Student: The site on this target includes a phenylalanine, its only aromatic residue, along with leucines, aspartates and an arginine. The protein is the putative response regulator Rcp1 from unclassified Deltaproteobacteria, possibly just one domain of it.

Target sequence: MRFQNKRCVMPSTILMAEDDHDDRFLIRRAFDALEINAVLRFVGDGEELMNYLKGNSDGKDLEGFSSPPALLFLDLNMPKKDGREALLAIRSDPNLRDLPIVIWTTSNRAADKIFCKENGANTYVTKPNSFKKLVTEIRKILGEWLPQTN

Starting minibinder: MSLKELIKIMGKGYNELKKLLKKAQILEGEASRIAEKKLKKALEVAENLIKLYKKSPEEYKKDPKLKALAEDSREAIAEAEKFLKEREEERQ

This is the structural model for those sequences.
């Protein structure tokens, strides 16, 4: 008789579209503080993001696998392909329409919040201004959008 | 300069100002001080973009997108000025 338990399930991949080194560092620290059992991956612009999501990422490791993310954190302000353009592209792709997308950006402008909500973002989070608040927001987001069991 | 170009450049100024303000607030030590120095420069840019907005044609100023962006930019400028003043007082 075979045992199946929660530890046999591969950890979820959380993708963060974020080009800023300091913001990446802070997120890694928050994940460490929360002891998150997930694979955290970064892409630095909208072009890399779309390549990753469509399986053509130049960032694939030498092992040759590309795990579909369970959750995307999307910064609106990225080079090459704007995060707004990326949101539209993801939601128009039938293979990606159900991907949970959290907007994670500096802007608190009503226009940005309305645009993202109208175009299928699951939630909008303005980047916190303290590490304690950052950890709290990450816990809340992961509890809401990350699958409890895989 | 077209209305679309003015919205774009003011949007970039707003985003850079907000980004550097958040960095200066959340980072510690030297990293915070580096972000603060860059914030002062971004503040000057944002203030100059407000001056540019004020000199733009009246028909531009009636555009709802540009008007909202200018108001949001002024709010971000005030927030940055308050933060820098508080940091200066803490060092005294």
């Amino acid at each position: 008789m075979r045992f199946q338990n929660k530890r046999c399930v591969m950890p979820s991949t959380i993708l963060m579209a974020e080009d800023d080194h300091d913001d990446r560092f802070l997120i890694r620290r928050a994940f460490d503080a929360l002891e998150i059992n997930a694979v955290l991956r970064f892409v630095g612009d909208g072009e890399e993001l779309m390549n990753y999501l469509k399986g053509n990422s130049d960032g694939k490791d030498l092992e040759g696998f590309s795990s579909p993310p369970a959750l995307l954190f999307l910064d609106l302000n990225m080079p090459k392909k704007d995060g707004r353009e990326a949101l539209l592209a993801i939601r128009s792709d039938p293979n990606l329409r159900d991907l949970p997308i959290v907007i994670w950006t500096t802007s608190n402008r009503a226009a940005d919040k309305i645009f993202c909500k109208e175009n299928g973002a699951n939630t909008y989070v303005t980047k916190p201004n303290s590490f304690k608040k950052l950890v709290t927001e990450i816990r809340k987001i992961l509890g809401e959008w990350l699958p409890q069991t895989n | 300069m077209s209305l679309k170009e003015l919205i774009k450049i003011m949007g970039k100024g707003y985003n850079e100002l907000k980004k550097l303000l958040k960095k200066a607030q959340i980072l510690e030590g030297e990293a915070s001080r580096i972000a603060e120095k860059k914030l002062k420069k971004a503040l000057e840019v944002a203030e100059n973009l407000i001056k540019l907005y004020k000199k733009s044609p009246e028909e531009y100023k009636k555009d709802p997108k540009l008007k909202a962006l200018a108001e949001d930019s002024r709010e971000a400028i005030a927030e940055a000025e308050k933060f820098l003043k508080e940091r200066e007082e803490e060092r005294q």

How does the binder sit?

Tutor: Its first helix runs along the site, while its fourth meets the target's Arg109. All structures and binding effects here come from a predictive model, not from experiment.

Student: The first round makes the binder edit L27K. What happens?

Tutor: It is predicted to be strongly deleterious. Leu27, in the loop after the binder's first helix, rests against the target's Asp22 and Leu26. With lysine, no reliable complex emerges, suggesting that nonpolar contact matters more here than a charge complementary to the aspartate.

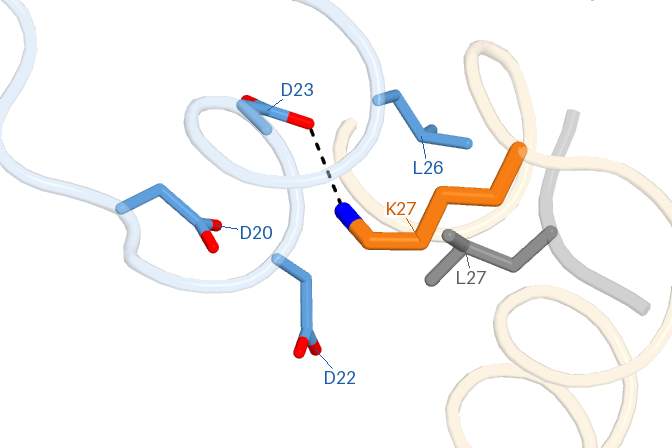
L27K near target Asp22 and Leu26, with the old side chain gray, the new one orange and target residues blue. Here and below, any dashes link polar atoms that lie close in one sampled model; the text counts only contacts that most of the models share.

Student: What about I26V?

Tutor: The predicted effect is sharply negative. Ile26, on the binder's first helix, nestles among the target's Leu26, Asn129, Ser130, Phe131 and Leu134. Valine leaves the binding pose uncertain; one carbon shorter, it may underfill this largely hydrophobic patch.

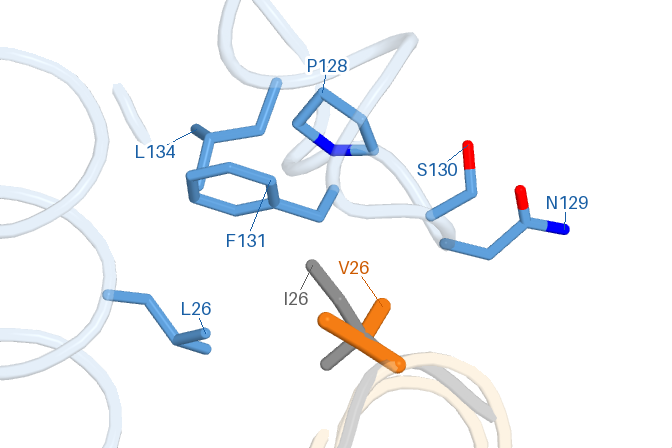
I26V, overlaid on the earlier pose, among target Leu26, Asn129, Ser130, Phe131 and Leu134.

Student: And K18R, on the same helix?

Tutor: That is predicted to boost binding, and it joins the incumbent, the best design so far. Lysine and arginine both merely graze the target's Thr106 and Asn108, so the contacts don't explain the gain.

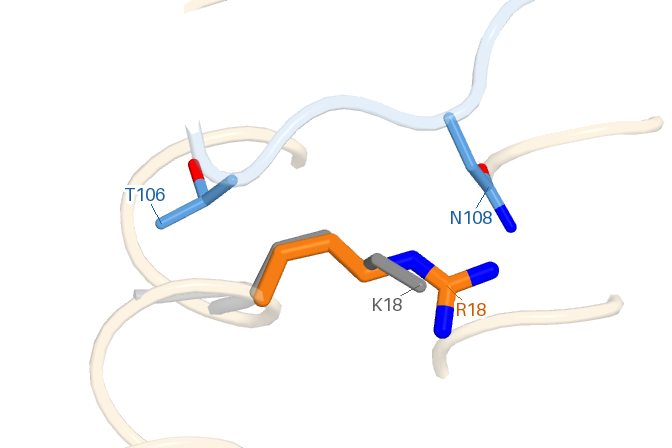
K18R beside target Thr106 and Asn108.

Student: How does L27K fare on this new incumbent?

Tutor: It is again predicted to bind far worse. The leucine's packing against the target's Asp22 and Leu26 gives way to an uncertain pose, so the binder's Arg18 offers no rescue.

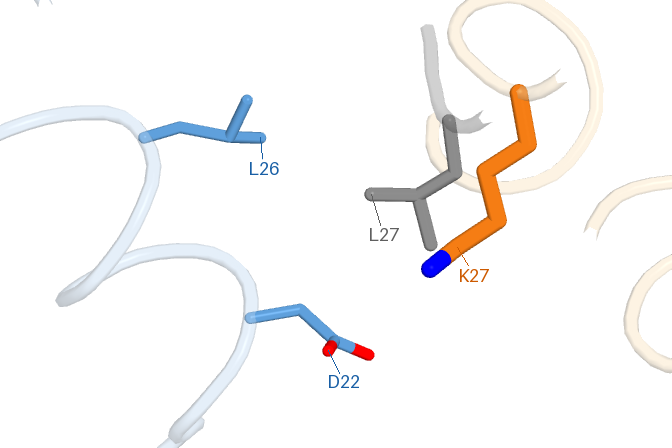
L27K, superimposed on the earlier pose, near target Asp22 and Leu26.

Student: What does N15Q do?

Tutor: It is expected to hurt badly. Asn15, on the binder's first helix, touches and hydrogen-bonds to the target's Asn77. Glutamine keeps the amide but yields no dependable pose, perhaps because its extra length doesn't fit.

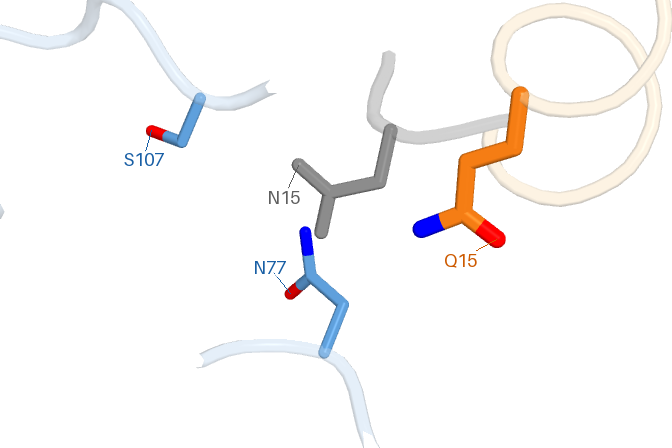
N15Q near target Asn77 and Ser107.

Student: And I26S?

Tutor: This is predicted to diminish binding greatly. The isoleucine's fit against the target's Leu26, Asn129, Ser130 and Phe131 is replaced by no convincing arrangement. Small, polar serine presumably covers the patch poorly, echoing valine.

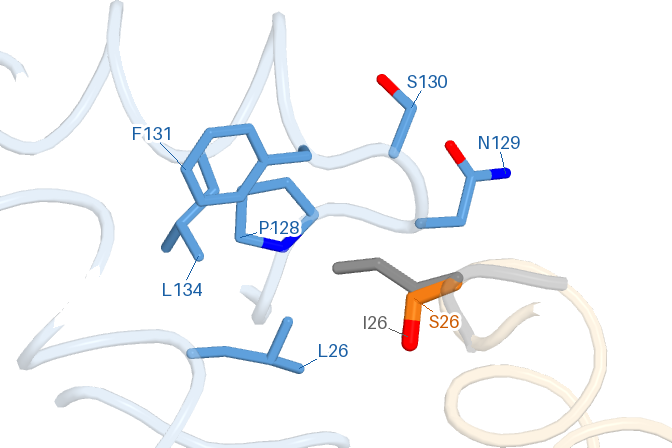
I26S, placed on the earlier pose, facing target Leu26, Asn129, Ser130 and Phe131.

Student: What about K65E, on the fourth helix?

Tutor: It is predicted to be neutral, so the incumbent stays. Either side chain only brushes the target's Arg109, probably too remotely for the charge reversal to count.

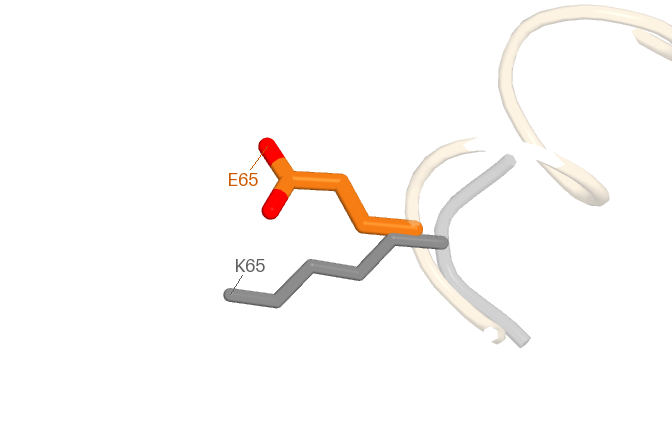
K65E, with no target residue close enough to be drawn.

Student: Back on the first helix, how does Q25S do?

Tutor: It is predicted to bind worse. Serine touches the target's Asn129, as glutamine does, and the binder's Arg18 even gains a hydrogen bond to the target's Thr106 backbone. These contacts leave the decline unexplained.

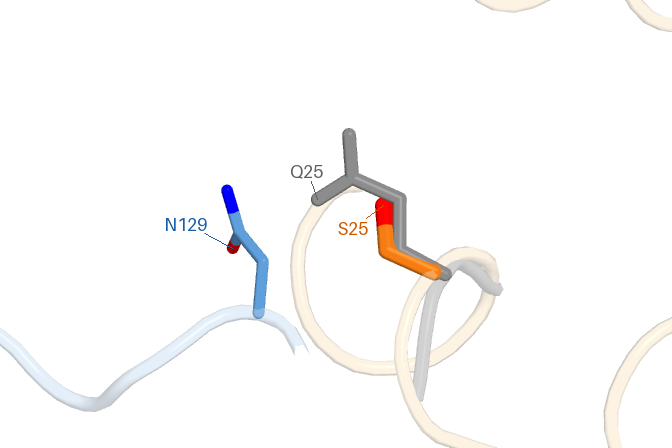
Q25S beside target Asn129.

Student: And A68S?

Tutor: Predicted binding is essentially unchanged, and the edit is dropped. Alanine on the binder's fourth helix scarcely reaches the target's Arg109, whereas serine hydrogen-bonds to it. That bond may simply replace one with water.

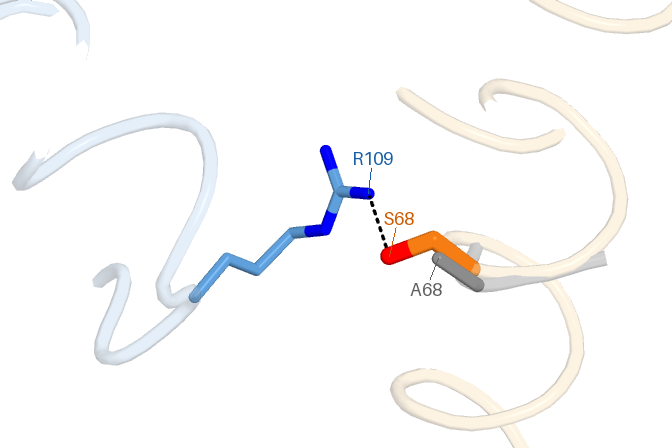
A68S beside target Arg109.

Student: What happens with I26M?

Tutor: The predicted effect is negative, though milder than with valine or serine. Methionine keeps the target's Leu26, Asn129 and Ser130 but trades Phe131 for Leu134. Its nonpolar bulk plausibly preserves the pose, while its flexible, unbranched chain may fit less snugly.

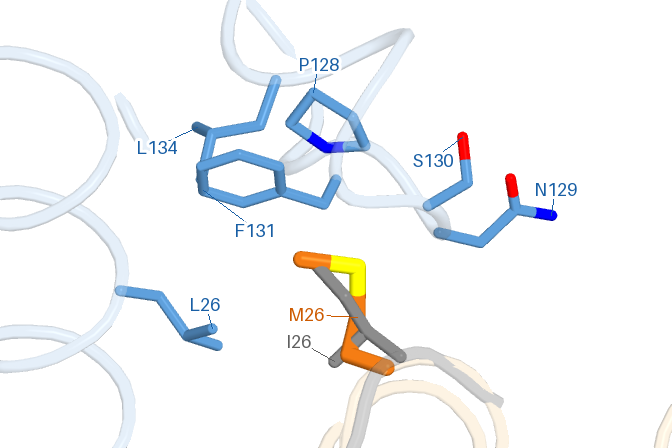
I26M among target Leu26, Asn129, Ser130, Phe131 and Leu134.

Student: How about K22Y?

Tutor: It is predicted to be beneficial and is carried forward alongside K18R. Lys22, on the binder's first helix, lies against the target's Lys127, a like charge. Tyrosine keeps that contact, spreads onto the target's Asp23, Thr106 and Pro128, and hydrogen-bonds to Asp23. The binder's Arg18 also gains a hydrogen bond to the Thr106 backbone. Broader packing, a well-placed hydroxyl and relief of repulsion could all contribute.

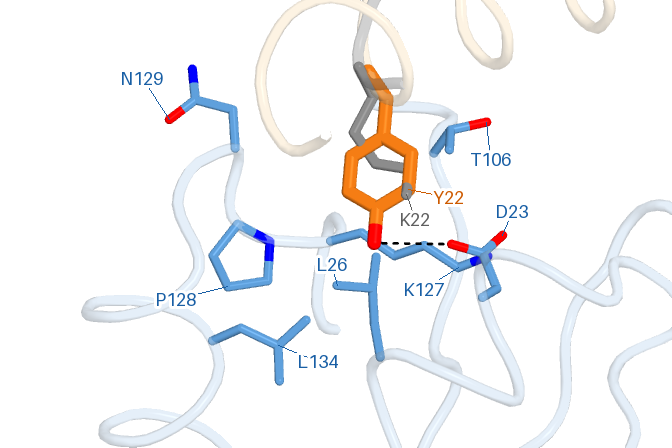
K22Y near target Asp23, Thr106, Lys127 and Pro128.

Student: With that incumbent, what does R18E do?

Tutor: It is expected to hurt severely. Arginine packs against the target's Thr106 and bonds to its backbone, while glutamate hardly touches it. The binder's Tyr14 also loses a hydrogen bond to the target's Asn108. Glutamate cannot donate to a backbone carbonyl, and its shorter, negative side chain may unsettle this region.

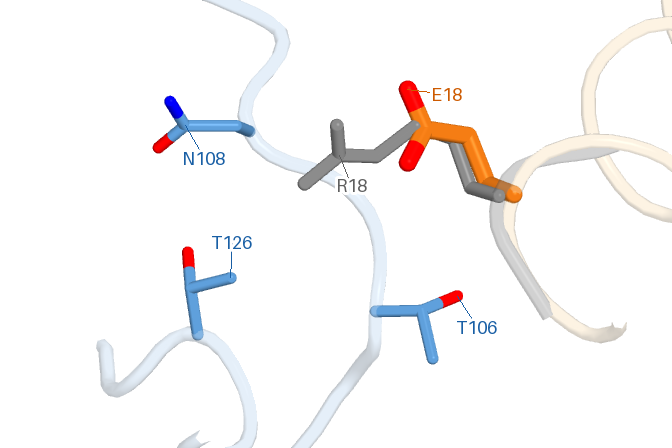
R18E near target Thr106, Asn108 and Thr126.

Student: And I26M in this background?

Tutor: Here it is predicted to be neutral, and isoleucine stays. Methionine again misses the target's Phe131 while touching Leu26, Asn129, Ser130 and Leu134. The binder's Tyr22 shifts from the target's Pro128 to Leu26, and the binder's Gln25 leaves Asn129. Tyrosine may compensate for methionine's different shape, so an edit's cost can depend on its neighbors.

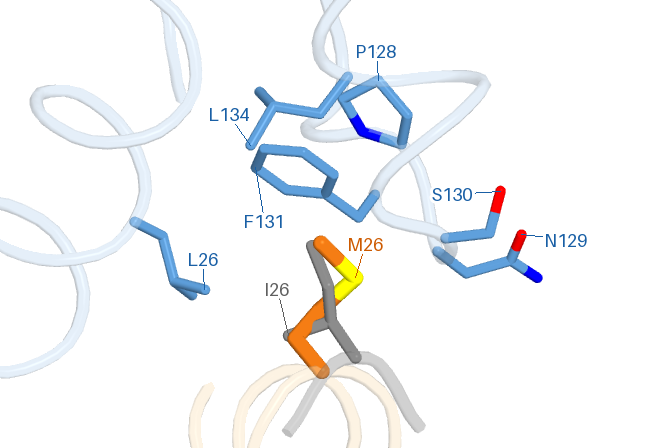
I26M facing target Leu26, Pro128, Asn129, Ser130, Phe131 and Leu134.

Student: What about Y14D?

Tutor: It is predicted to bind much worse. Tyr14, on the binder's first helix, lies against the target's Ser107 and Arg109 and hydrogen-bonds to Asn108, including its backbone. Aspartate exchanges all this for a salt bridge to Arg109. The binder's Arg18 swaps its Thr106 bond for one to Asn108 and sits close to the like-charged Arg109, from which the binder's Leu69 loses contact. The salt bridge apparently cannot replace the ring and hydroxyl.

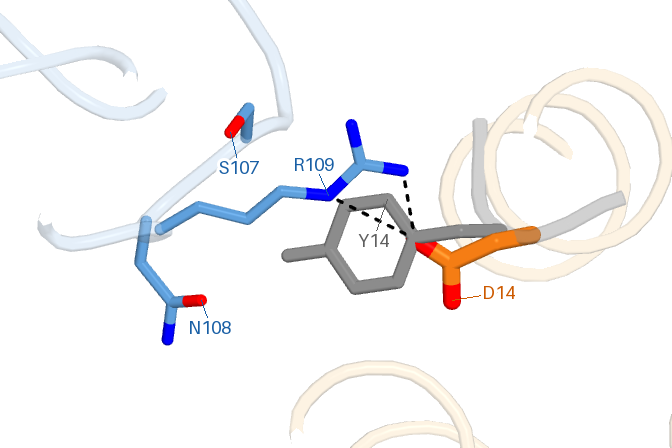
Y14D beside target Ser107, Asn108 and Arg109.

Student: And R18K?

Tutor: The predicted effect is negligible, so arginine remains. Lysine still packs against the target's Thr106 but lacks the backbone hydrogen bond, which therefore seems dispensable. Considering glutamate too, a long, positive side chain may be what matters; arginine's earlier advantage doesn't show with the binder's Tyr22 present.

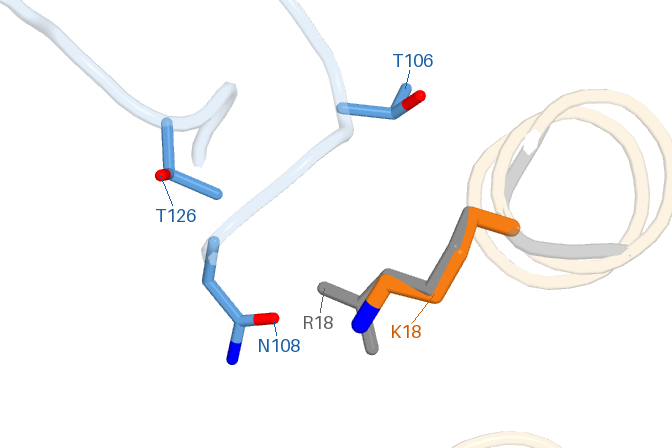
R18K near target Thr106, Asn108 and Thr126.

Student: Which design is best overall?

Tutor: The one carrying K18R/K22Y. It is predicted to bind far better than the start, with a confidently modelled interface.

Final sequence: MSLKELIKIMGKGYNELRKLLYKAQILEGEASRIAEKKLKKALEVAENLIKLYKKSPEEYKKDPKLKALAEDSREAIAEAEKFLKEREEERQ

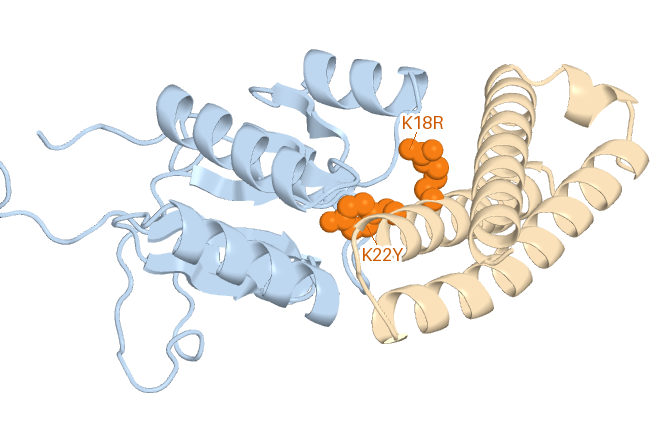
The final complex, target pale blue and binder pale orange, with the side chains changed by K18R/K22Y as orange spheres.

Student: So what does this target want from a binder?

Tutor: The predictions favor a first helix ending in nonpolar anchors: Ile26 against the patch around the target's Leu26 and Phe131, and Leu27 just beyond. They favor tyrosines at binder positions 14 and 22, combining packing with hydrogen bonds to the target's Asn108 and Asp23, respectively. Binder position 18 suits arginine or lysine, 15 asparagine, and 25 glutamine over serine.

The binder's Lys19 and Lys23 form salt bridges with the target's Asp20, and Lys23 also with Asp22, while the binder's Leu69 and Asp72 meet Arg109, though no round tests these positions.

On the binder, the predictions argue against shrinking residue 26, putting lysine at 27, lengthening 15, or placing acidic side chains at 14 or 18. They show no reward for glutamate at 65 or serine at 68, on the fringe of the interface.